The target is a DUF2240 family protein from Methanofollis.

Target sequence: MSLKVTVAAPFKQMHRGDLDKNQFVFFLALDRKWMNVDQAHTVLRLAASAGLVRIEGGKISPLFDVSSVSIPLGFRPGEEIFAAPDPCSDLVARIARETGQKEQEVVAAMNRTIEEFDGNLRVEAAAVLLARTYGVGWSDLLPALRENLLREK

Starting binder sequence: MRTIDEQTELLAELAADLNDDEQEWLFRSFENYIRLFVSPEEIAAARARFRRLTRRFRRRRRRRR

Folding the sequences together gives this model.
């Protein structure tokens, strides 16, 4: 299940280019009853952190082409969208896609990098260093990487 | 096996072209591992050295292009 589809739904099905926070939460929690109010606020925070929306003055604007997103009939977001962000997995997938490598090959290169530090390199840091080496952008993932670092003290 | 100073230098070389926020995050993630073995004073020294080395490596890479 995709966070992107969940975020796109209120804009697409309400035929709006932007929404305020109450409209966004109402659609997810009260209209569709896909989640509770607290979970809808969590989706909004995750969407902003993932670069899917901009929130400015209480107005929420999508940063992607909503019209290009298909919302399957009977779609309902799964519990996985509430999992803590996994920016490492996201970055590994991005590197693989942009370089034409399999994800297993990217992980193998990450492991070789970690070995150069005698294991004193966090797996997310190895992915970041590889992204830089391959010219793959990763700065949009920095907020999630910071959050994960704080939680893993 | 590399010493902490050698690992710091390697990290700086690999991270030289990252921006300041990205470099700070990267050093914080490394610091979390090494603070089990080194003092806070040694960490502060490693951070200062990391910042100096990233500037030096960035200049070197720009010249090579």
């Amino acid at each position: 299940m995709s966070l992107k589809v969940t975020v796109a739904a209120p804009f697409k099905q309400m035929h709006r280019g932007d929404l305020d926070k109450n409209q966004f939460v109402f659609f997810l929690a009260l209209d569709r009853k896909w989640m509770n109010v607290d979970q809808a606020h969590t989706v909004l925070r995750l969407a902003a952190s993932a670069g899917l929306v901009r929130i400015e003055g209480g107005k929420i604007s999508p940063l992607f082409d909503v019209s290009s997103v298909s919302i399957p009939l009977g779609f309902r977001p799964g519990e996985e969208i509430f999992a803590a962000p996994d920016p490492c997995s996201d970055l590994v997938a991005r590197i693989a896609r942009e370089t034409g490598q399999k994800e297993q090959e990217v992980v193998a290169a990450m492991n070789r990098t970690i070995e150069e530090f005698d294991g004193n390199l966090r797996v997310e840091a190895a992915a970041v260093l590889l992204a830089r080496t391959y010219g793959v952008g990763w700065s949009d993932l920095l907020p999630a990487l910071r959050e994960n670092l704080l939680r893993e003290k | 096996m590399r010493t902490i100073d050698e690992q710091t230098e390697l990290l700086a070389e690999l991270a030289a072209d990252l921006n300041d926020d990205e470099q700070e995050w990267l050093f914080r993630s490394f610091e979390n591992y090494i603070r089990l073995f080194v003092s806070p004073e040694e960490i502060a020294a490693a951070r200062a050295r990391f910042r100096r080395l990233t500037r030096r490596f960035r200049r070197r890479r720009r010249r090579r292009r």

Every structure and binding outcome described here is a computed prediction, not a measurement.

The first design combines Met1→Pro, Thr8→Val and Asn19→Thr. Its predicted affinity comes out about even with that of the starting binder, which remains the baseline. Proline, like methionine, only grazes the target's Asp118, and binder positions 8 and 19 make no lasting contact before or after. Their marginal part in the interface probably explains the tolerance.

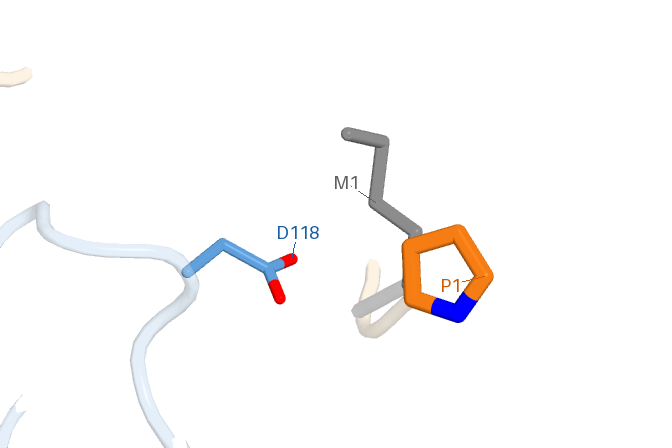
Met1→Pro beside the target's Asp118, with the old side chain gray, the new one orange and the target blue. Here and below, any dashes link polar atoms that lie close in one sampled model; some don't hold up in repeat predictions, and the text doesn't count them.

Leu10→Phe, Leu18→Ile and Asn32→Asp are together predicted to be detrimental. In the baseline, Leu10 rests on the target's Phe117, the loop residue Leu18 lies against its Arg132 and Trp138, and Asn32 brushes its Leu149. The variant cannot be placed reliably, so its contacts are unknown. Reshaped hydrophobic side chains or the added charge could be responsible.

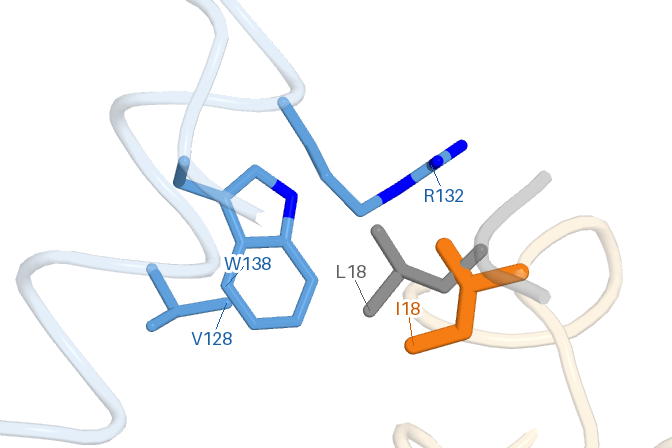
Leu18→Ile with the target's Val128, Arg132 and Trp138.

Introduced into the binder's second helix, Trp25→Phe and Leu26→Trp severely compromise the computed affinity. Trp25 normally sits among target residues Glu124, Ala125, Val128, Leu142, Leu145 and Arg146, hydrogen-bonding to the Leu145 backbone, while Leu26 meets the target's Ala125 and Leu129. Moving the bulky indole one position along leaves no dependable binding mode, though either change might be the cause.

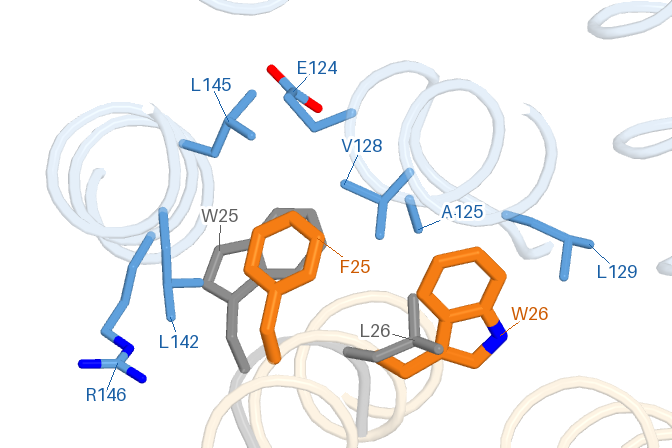
Trp25→Phe and Leu26→Trp among the target's Ala125, Val128, Leu129 and Leu145.

With Asn19→Ile, Asp21→Leu and Glu22→Arg, the binder is expected to bind much less tightly. Of the original residues, Glu22 is the most engaged, lying against the target's Trp138 and hydrogen-bonding to its Ser139. No convincing complex emerges. Losing two acids and gaining a base near the start of the second helix may be unfavorable so close to the target's Arg146.

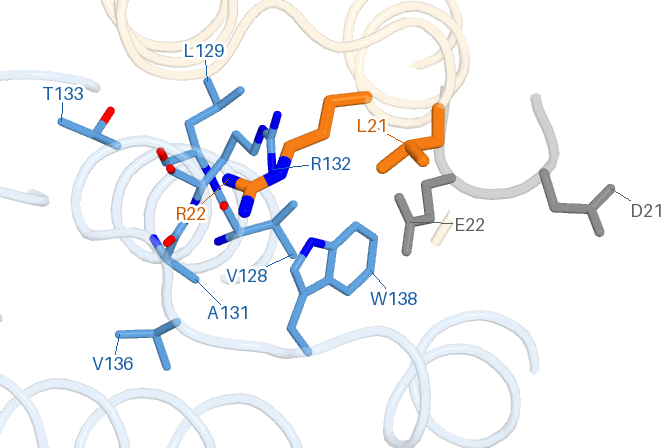
Glu22→Arg and Asp21→Leu, overlaid on the baseline pose, with the target's Leu129, Arg132 and Trp138.

The binder bearing Asp21→Ile and Glu22→Arg is predicted to stick far worse than the baseline. Again its position on the target is uncertain, this time with Asn19 intact. Replacing the acidic pair can therefore be enough to do harm, although Asp21 only skims the target's Leu142 and Arg146.

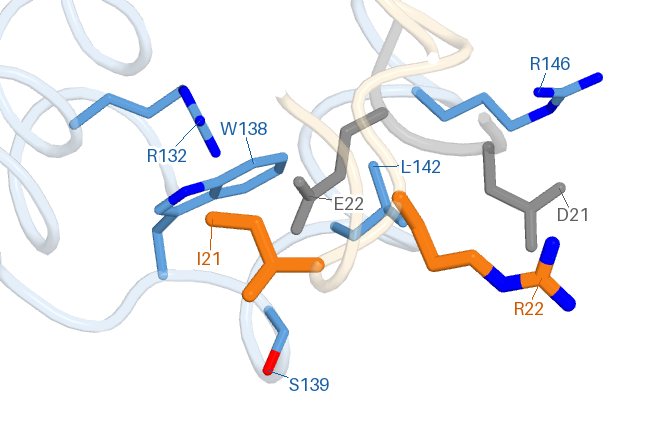
Glu22→Arg and Asp21→Ile near the target's Trp138, Ser139, Leu142 and Arg146.

The modelled affinity of the design with Leu10→Gly and Leu26→Ala comes out far behind. Both changes strip away hydrophobic surface, the first opposite the target's Phe117 and the second opposite its Ala125 and Leu129. Glycine may also loosen the binder's first helix. Without a trustworthy structure for the variant, these explanations remain inferences.

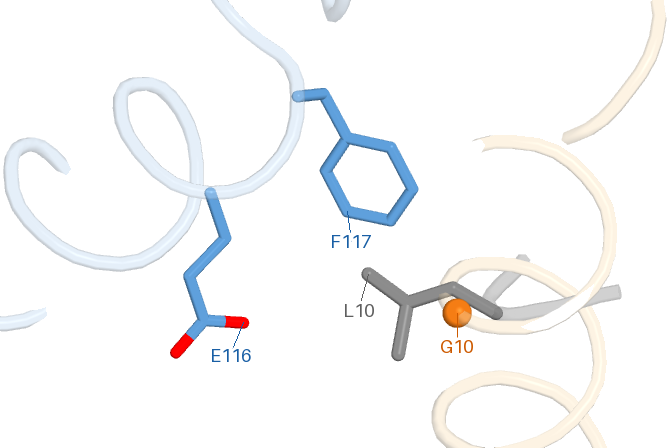
Leu10→Gly beside the target's Glu116 and Phe117.

For Gln7→Tyr, Trp25→Tyr and Leu26→Phe, the computed verdict is strongly detrimental. The baseline's Gln7 lies on the target's Phe117 and hydrogen-bonds to that residue's backbone, as well as to neighboring Asp118 and Asn120. Tyrosine is unlikely to reproduce this amide geometry, and the other changes reshape the hydrophobic center of the interface. The variant finds no well-defined placement.

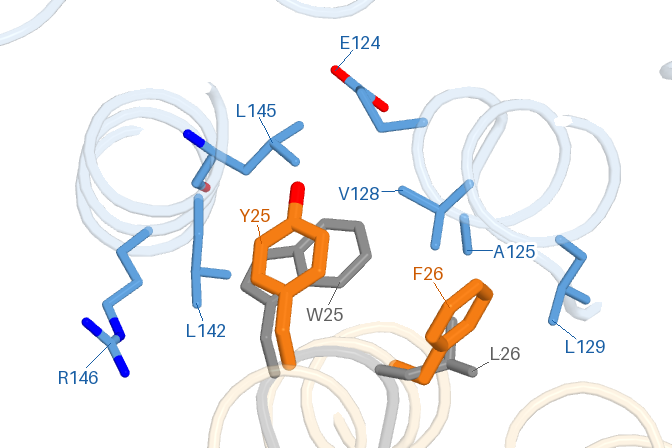
Trp25→Tyr and Leu26→Phe, overlaid on the baseline pose, with the target's Glu124, Ala125, Leu129 and Leu145.

Introducing Leu11→Val and Leu18→Ile greatly reduces the predicted affinity. Leu11 ordinarily helps cover the target's Phe117, and Leu18 its Arg132 and Trp138; where the replacements lie is unresolved. Both remain hydrophobic but branch closer to the backbone, suggesting that shape or reach matters at one or both sites.

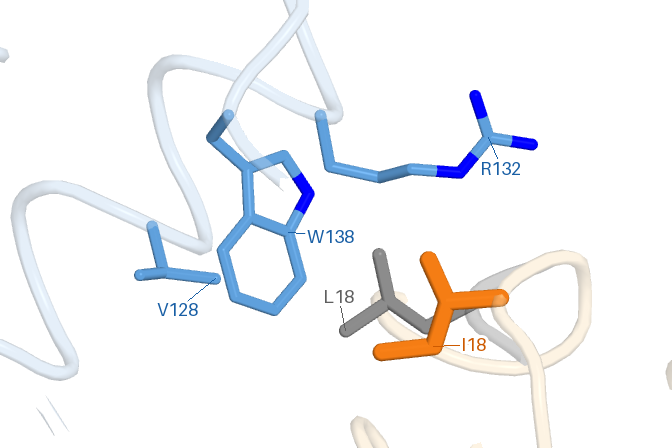
Leu18→Ile alongside target residues Val128, Arg132 and Trp138.

With Leu14→Ala and Glu22→Trp, binding is expected to be much weaker. Alanine probably cannot span the target's Phe117 and Leu129 as Leu14 does, and tryptophan puts a large ring where Glu22 bonds to the target's Ser139. The modelled complex is too uncertain to show which matters more.

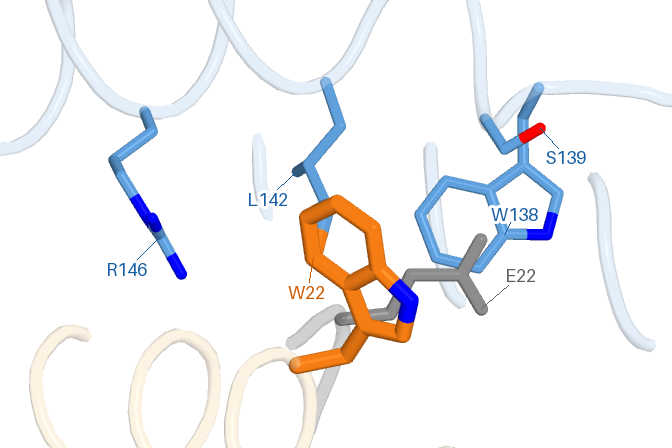
Glu22→Trp with the target's Trp138, Ser139, Leu142 and Arg146.

A binder carrying Trp25→Arg and Asn32→Val is predicted to hold the target far less well than the baseline. No reliable arrangement is found. Since Asn32 has little contact to lose, suspicion falls on position 25, where a charged group replaces a ring that lay against the target's Val128, Leu142 and Leu145, next to its positive Arg146.

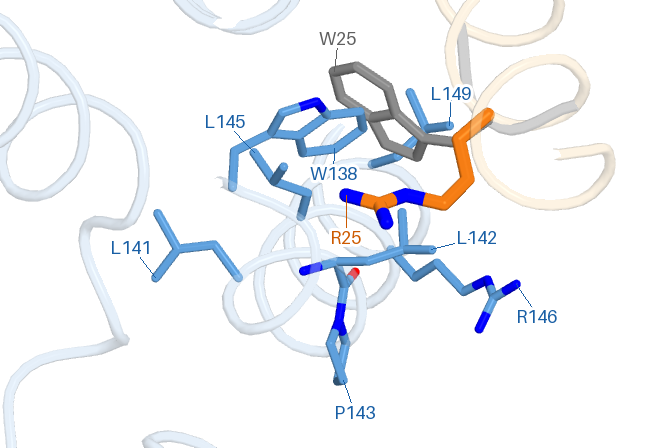
Trp25→Arg, overlaid on the baseline pose, near the target's Leu142, Leu145, Arg146 and Leu149.

Set against the baseline, the predicted affinity of the design with Trp25→Phe and Leu26→Met comes out far ahead. Phe25 gives up the hydrogen bond to the target's Leu145 and the contact with its Val128, but reaches its Leu149. Met26 takes up Val128 while keeping the target's Ala125 and Leu129. Elsewhere, the binder's Phe30 and Tyr33 gain contact with the target's Phe117 and Leu121, respectively, although Gln7 loses its bond to the Phe117 backbone and Glu22 its bond to the target's Ser139.

Phe25 fared badly beside Trp26, so the residue at position 26 is decisive in this pairing. Flexible methionine plausibly fills space that a rigid indole cannot fit. Both changes enter the baseline.

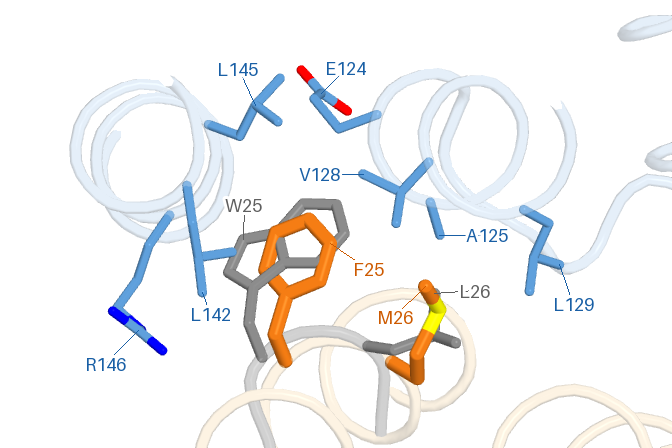
Trp25→Phe and Leu26→Met among the target's Ala125, Val128, Leu129 and Leu145.

Arg2→Asp with Tyr33→Phe is computed to be highly detrimental. In the baseline, Arg2 forms a salt bridge with the target's Glu116, hydrogen-bonds to that residue's backbone, and uses its own backbone to bond to the target's Asp118. Aspartate keeps none of this, whereas Phe33 retains tyrosine's contacts with the target's Asn120, Leu121 and Arg122. Charge reversal beside an acidic patch is thus the likelier cause, and Gln7 regaining its bond to the target's Phe117 backbone does not compensate.

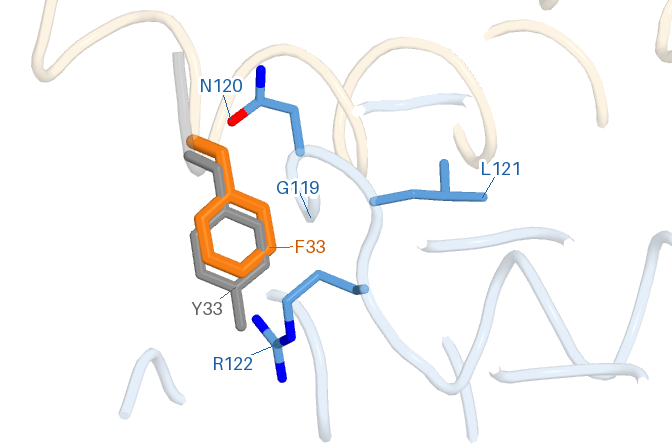
Tyr33→Phe against the target's Gly119, Asn120, Leu121 and Arg122.

Placed in the binder together, Met26→Leu and Ser29→Trp sharply lower the expected affinity. The first restores a residue that did not engage the target's Val128 in the starting design. The second adds bulk where Ser29 approaches the target's Arg122 closely enough for their backbones to hydrogen-bond. Crowding is plausible, but there is no secure model of the complex to confirm it.

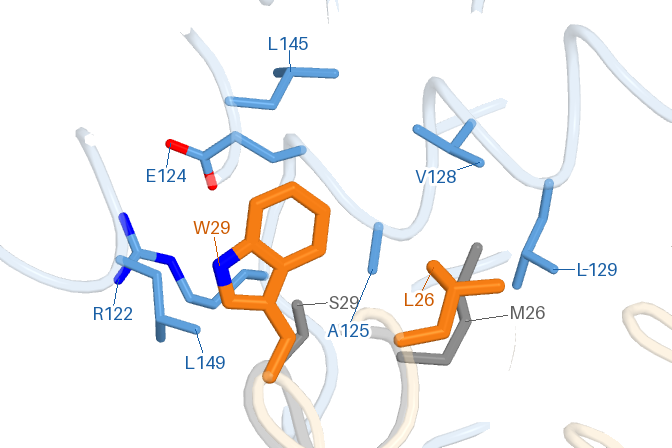
Ser29→Trp and Met26→Leu with the target's Arg122, Ala125, Val128 and Leu149.

With Ser29→Gly and Asn32→Leu, the binder is expected to bind more tightly. Gly29 sheds serine's packing against the target's Arg122 but preserves the bond between their backbones. Leu32 settles against the target's Arg122 and Leu149, which asparagine only brushed, and the binder's Arg28 now meets Leu149 and neighboring Leu150. A minimal residue beside a larger nonpolar one may let the helix seat more closely, though their contributions cannot be separated. Both are carried forward.

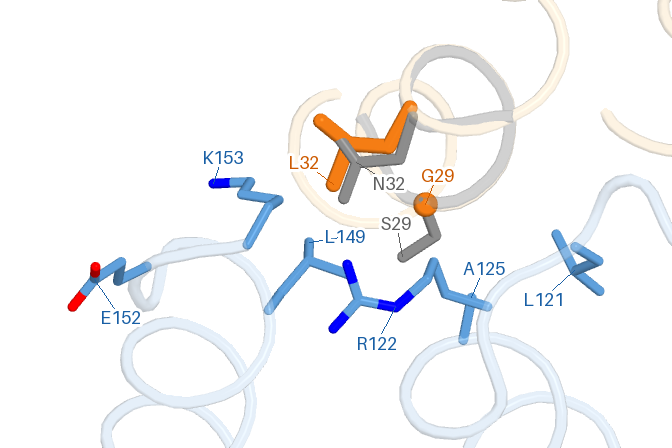
Ser29→Gly and Asn32→Leu near the target's Leu121, Arg122, Ala125 and Leu149.

The binder bearing Met1→Ser, Glu22→Gln and Phe37→Ile is predicted to stick better than the baseline. The contacts do not explain why. Gln22 lies on the target's Trp138 as glutamate did, while positions 1 and 37 still only graze the target's Asp118 and Asn120, respectively. Removing a charge beside the indole might help, but no single change can be credited. All three join the baseline.

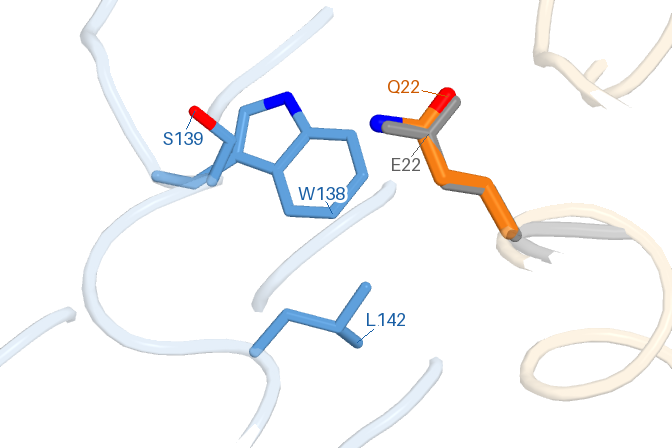
Glu22→Gln beside the target's Trp138, Ser139 and Leu142.

The computed affinity of the variant with Gln7→His and Phe25→Tyr falls far behind. His7 touches the target's Phe117 and Asp118 but lacks glutamine's hydrogen bonds to Asp118 and Asn120. Tyr25 gains a bond to the backbone of the target's Glu124 and loses contact with its Ala125. An added hydrogen bond evidently need not rescue a design: the cost of burying a hydroxyl, or the lost bonds at position 7, may outweigh it.

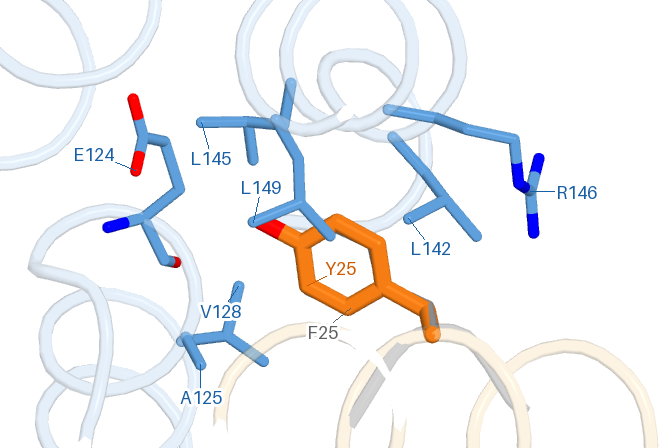
Phe25→Tyr among the target's Glu124, Ala125, Leu142, Leu145 and Leu149.

For Ser1→His, Gly29→Val and Tyr33→Thr, the prediction is a large loss of affinity. Val29 contacts the target's Arg122, Ala125 and Leu149, but the backbone bond to Arg122 disappears, and the binder's Phe25 loses the target's Glu124, Ala125 and Val128. Valine may be propping the helix away from the surface. Thr33 keeps only the target's Asn120, giving up Leu121 and Arg122. New polar links, including His1 to the target's Asp118 and Asp17 to its Arg132, do not make up the difference.

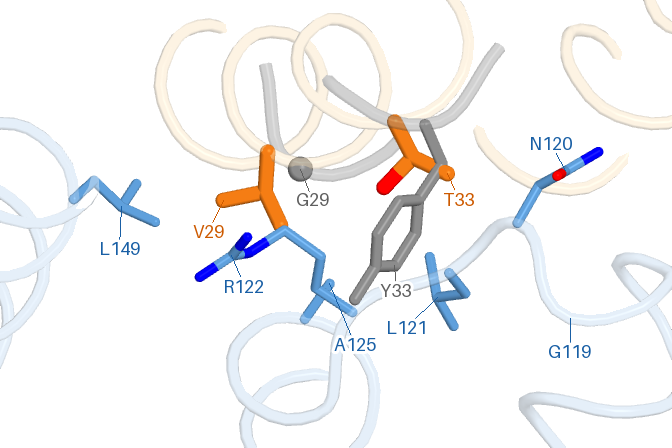
Gly29→Val and Tyr33→Thr with the target's Asn120, Leu121, Arg122 and Ala125.

Introduced together, Gln22→Trp and Leu32→Lys leave the modelled affinity badly compromised. Trp22 extends beyond the target's Trp138 to its Val128, Ser139 and Leu142, yet the binder's adjacent Asp21 loses its salt bridge and hydrogen bond to the target's Arg146. Lys32 bonds to the backbone of the target's Leu149 but brings positive charge close to its Arg122, and the binder's Arg28 parts from Leu149. Repulsion and displaced neighbors probably cost more than the extra contacts return.

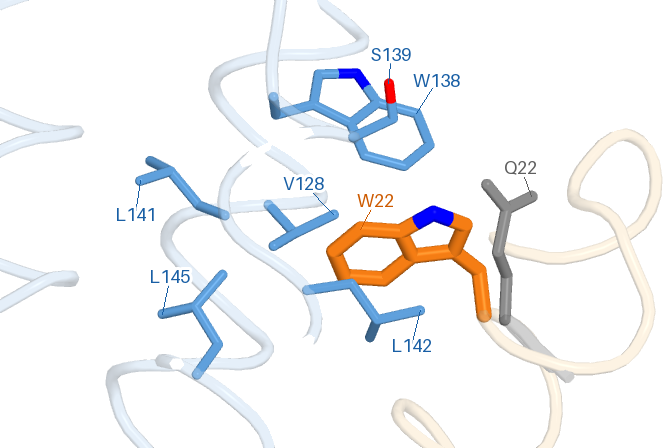
Gln22→Trp near the target's Val128, Trp138, Ser139 and Leu142.

With Arg2→Lys and Gln7→Tyr, the binder is expected to bind less tightly. Lys2 keeps the positive charge and the bond to the backbone of the target's Glu116, but loses the link to its Asp118. Tyr7 bonds to Asp118 but no longer to the target's Asn120. The binder's Leu10 gains contact with Glu116, while Phe30 leaves the target's Phe117. Both replacements seem to reproduce only part of the original polar network, and neither is kept.

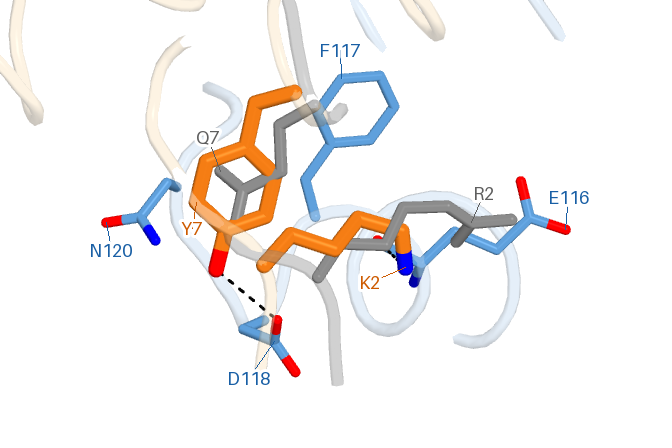
Gln7→Tyr and Arg2→Lys beside the target's Glu116, Phe117, Asp118 and Asn120.

The best design overall carries Met1→Ser, Glu22→Gln, Trp25→Phe, Leu26→Met, Ser29→Gly, Asn32→Leu and Phe37→Ile. It is predicted to bind far better than the starting binder, and its interface is modelled with confidence.

Final binder sequence: SRTIDEQTELLAELAADLNDDQQEFMFRGFELYIRLIVSPEEIAAARARFRRLTRRFRRRRRRRR

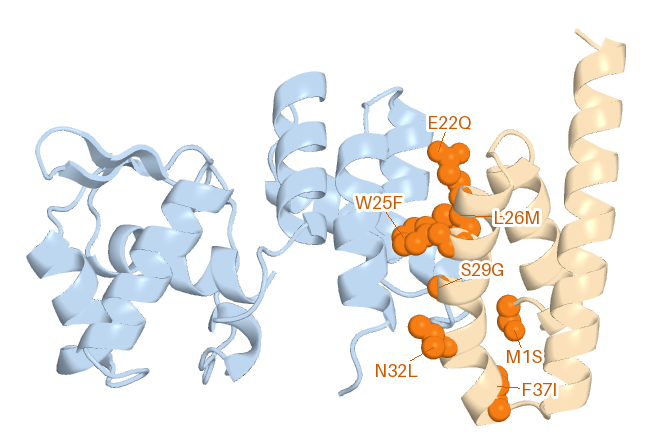
The whole final complex, with the target pale blue, the binder pale orange and the side chains that differ from the start as orange spheres.

Against this target, the predictions favor a closely fitted hydrophobic center on the binder's second helix. Phenylalanine at position 25 sits between the target helices bearing Ala125 and Leu145, with flexible methionine at 26 covering the target's Val128 and Leu129. Glycine suits the close backbone approach at 29, leucine at 32 meets the target's Arg122 and Leu149, and an aromatic ring at 33 lies along the target loop from Asn120 to Arg122. Binder leucines at 10, 11, 14 and 18 extend the packing across the target's Phe117, Leu129 and Trp138.

Around this center, the favored binder residues are polar: arginine at 2 and glutamine at 7 for the target stretch from Glu116 to Asn120, aspartate at 21 for its Arg146, and glutamine at 22 against its Trp138. Designs are predicted to fare worse with an acid at 2, a ring at 7, arginine or tryptophan at 22, tyrosine or arginine at 25, a ring or alanine at 26, bulk at 29, or a charge at 32, and also when the packing leucines are trimmed or reshaped. Because the changes come in groups, these preferences are firmer for the combinations than for any one residue.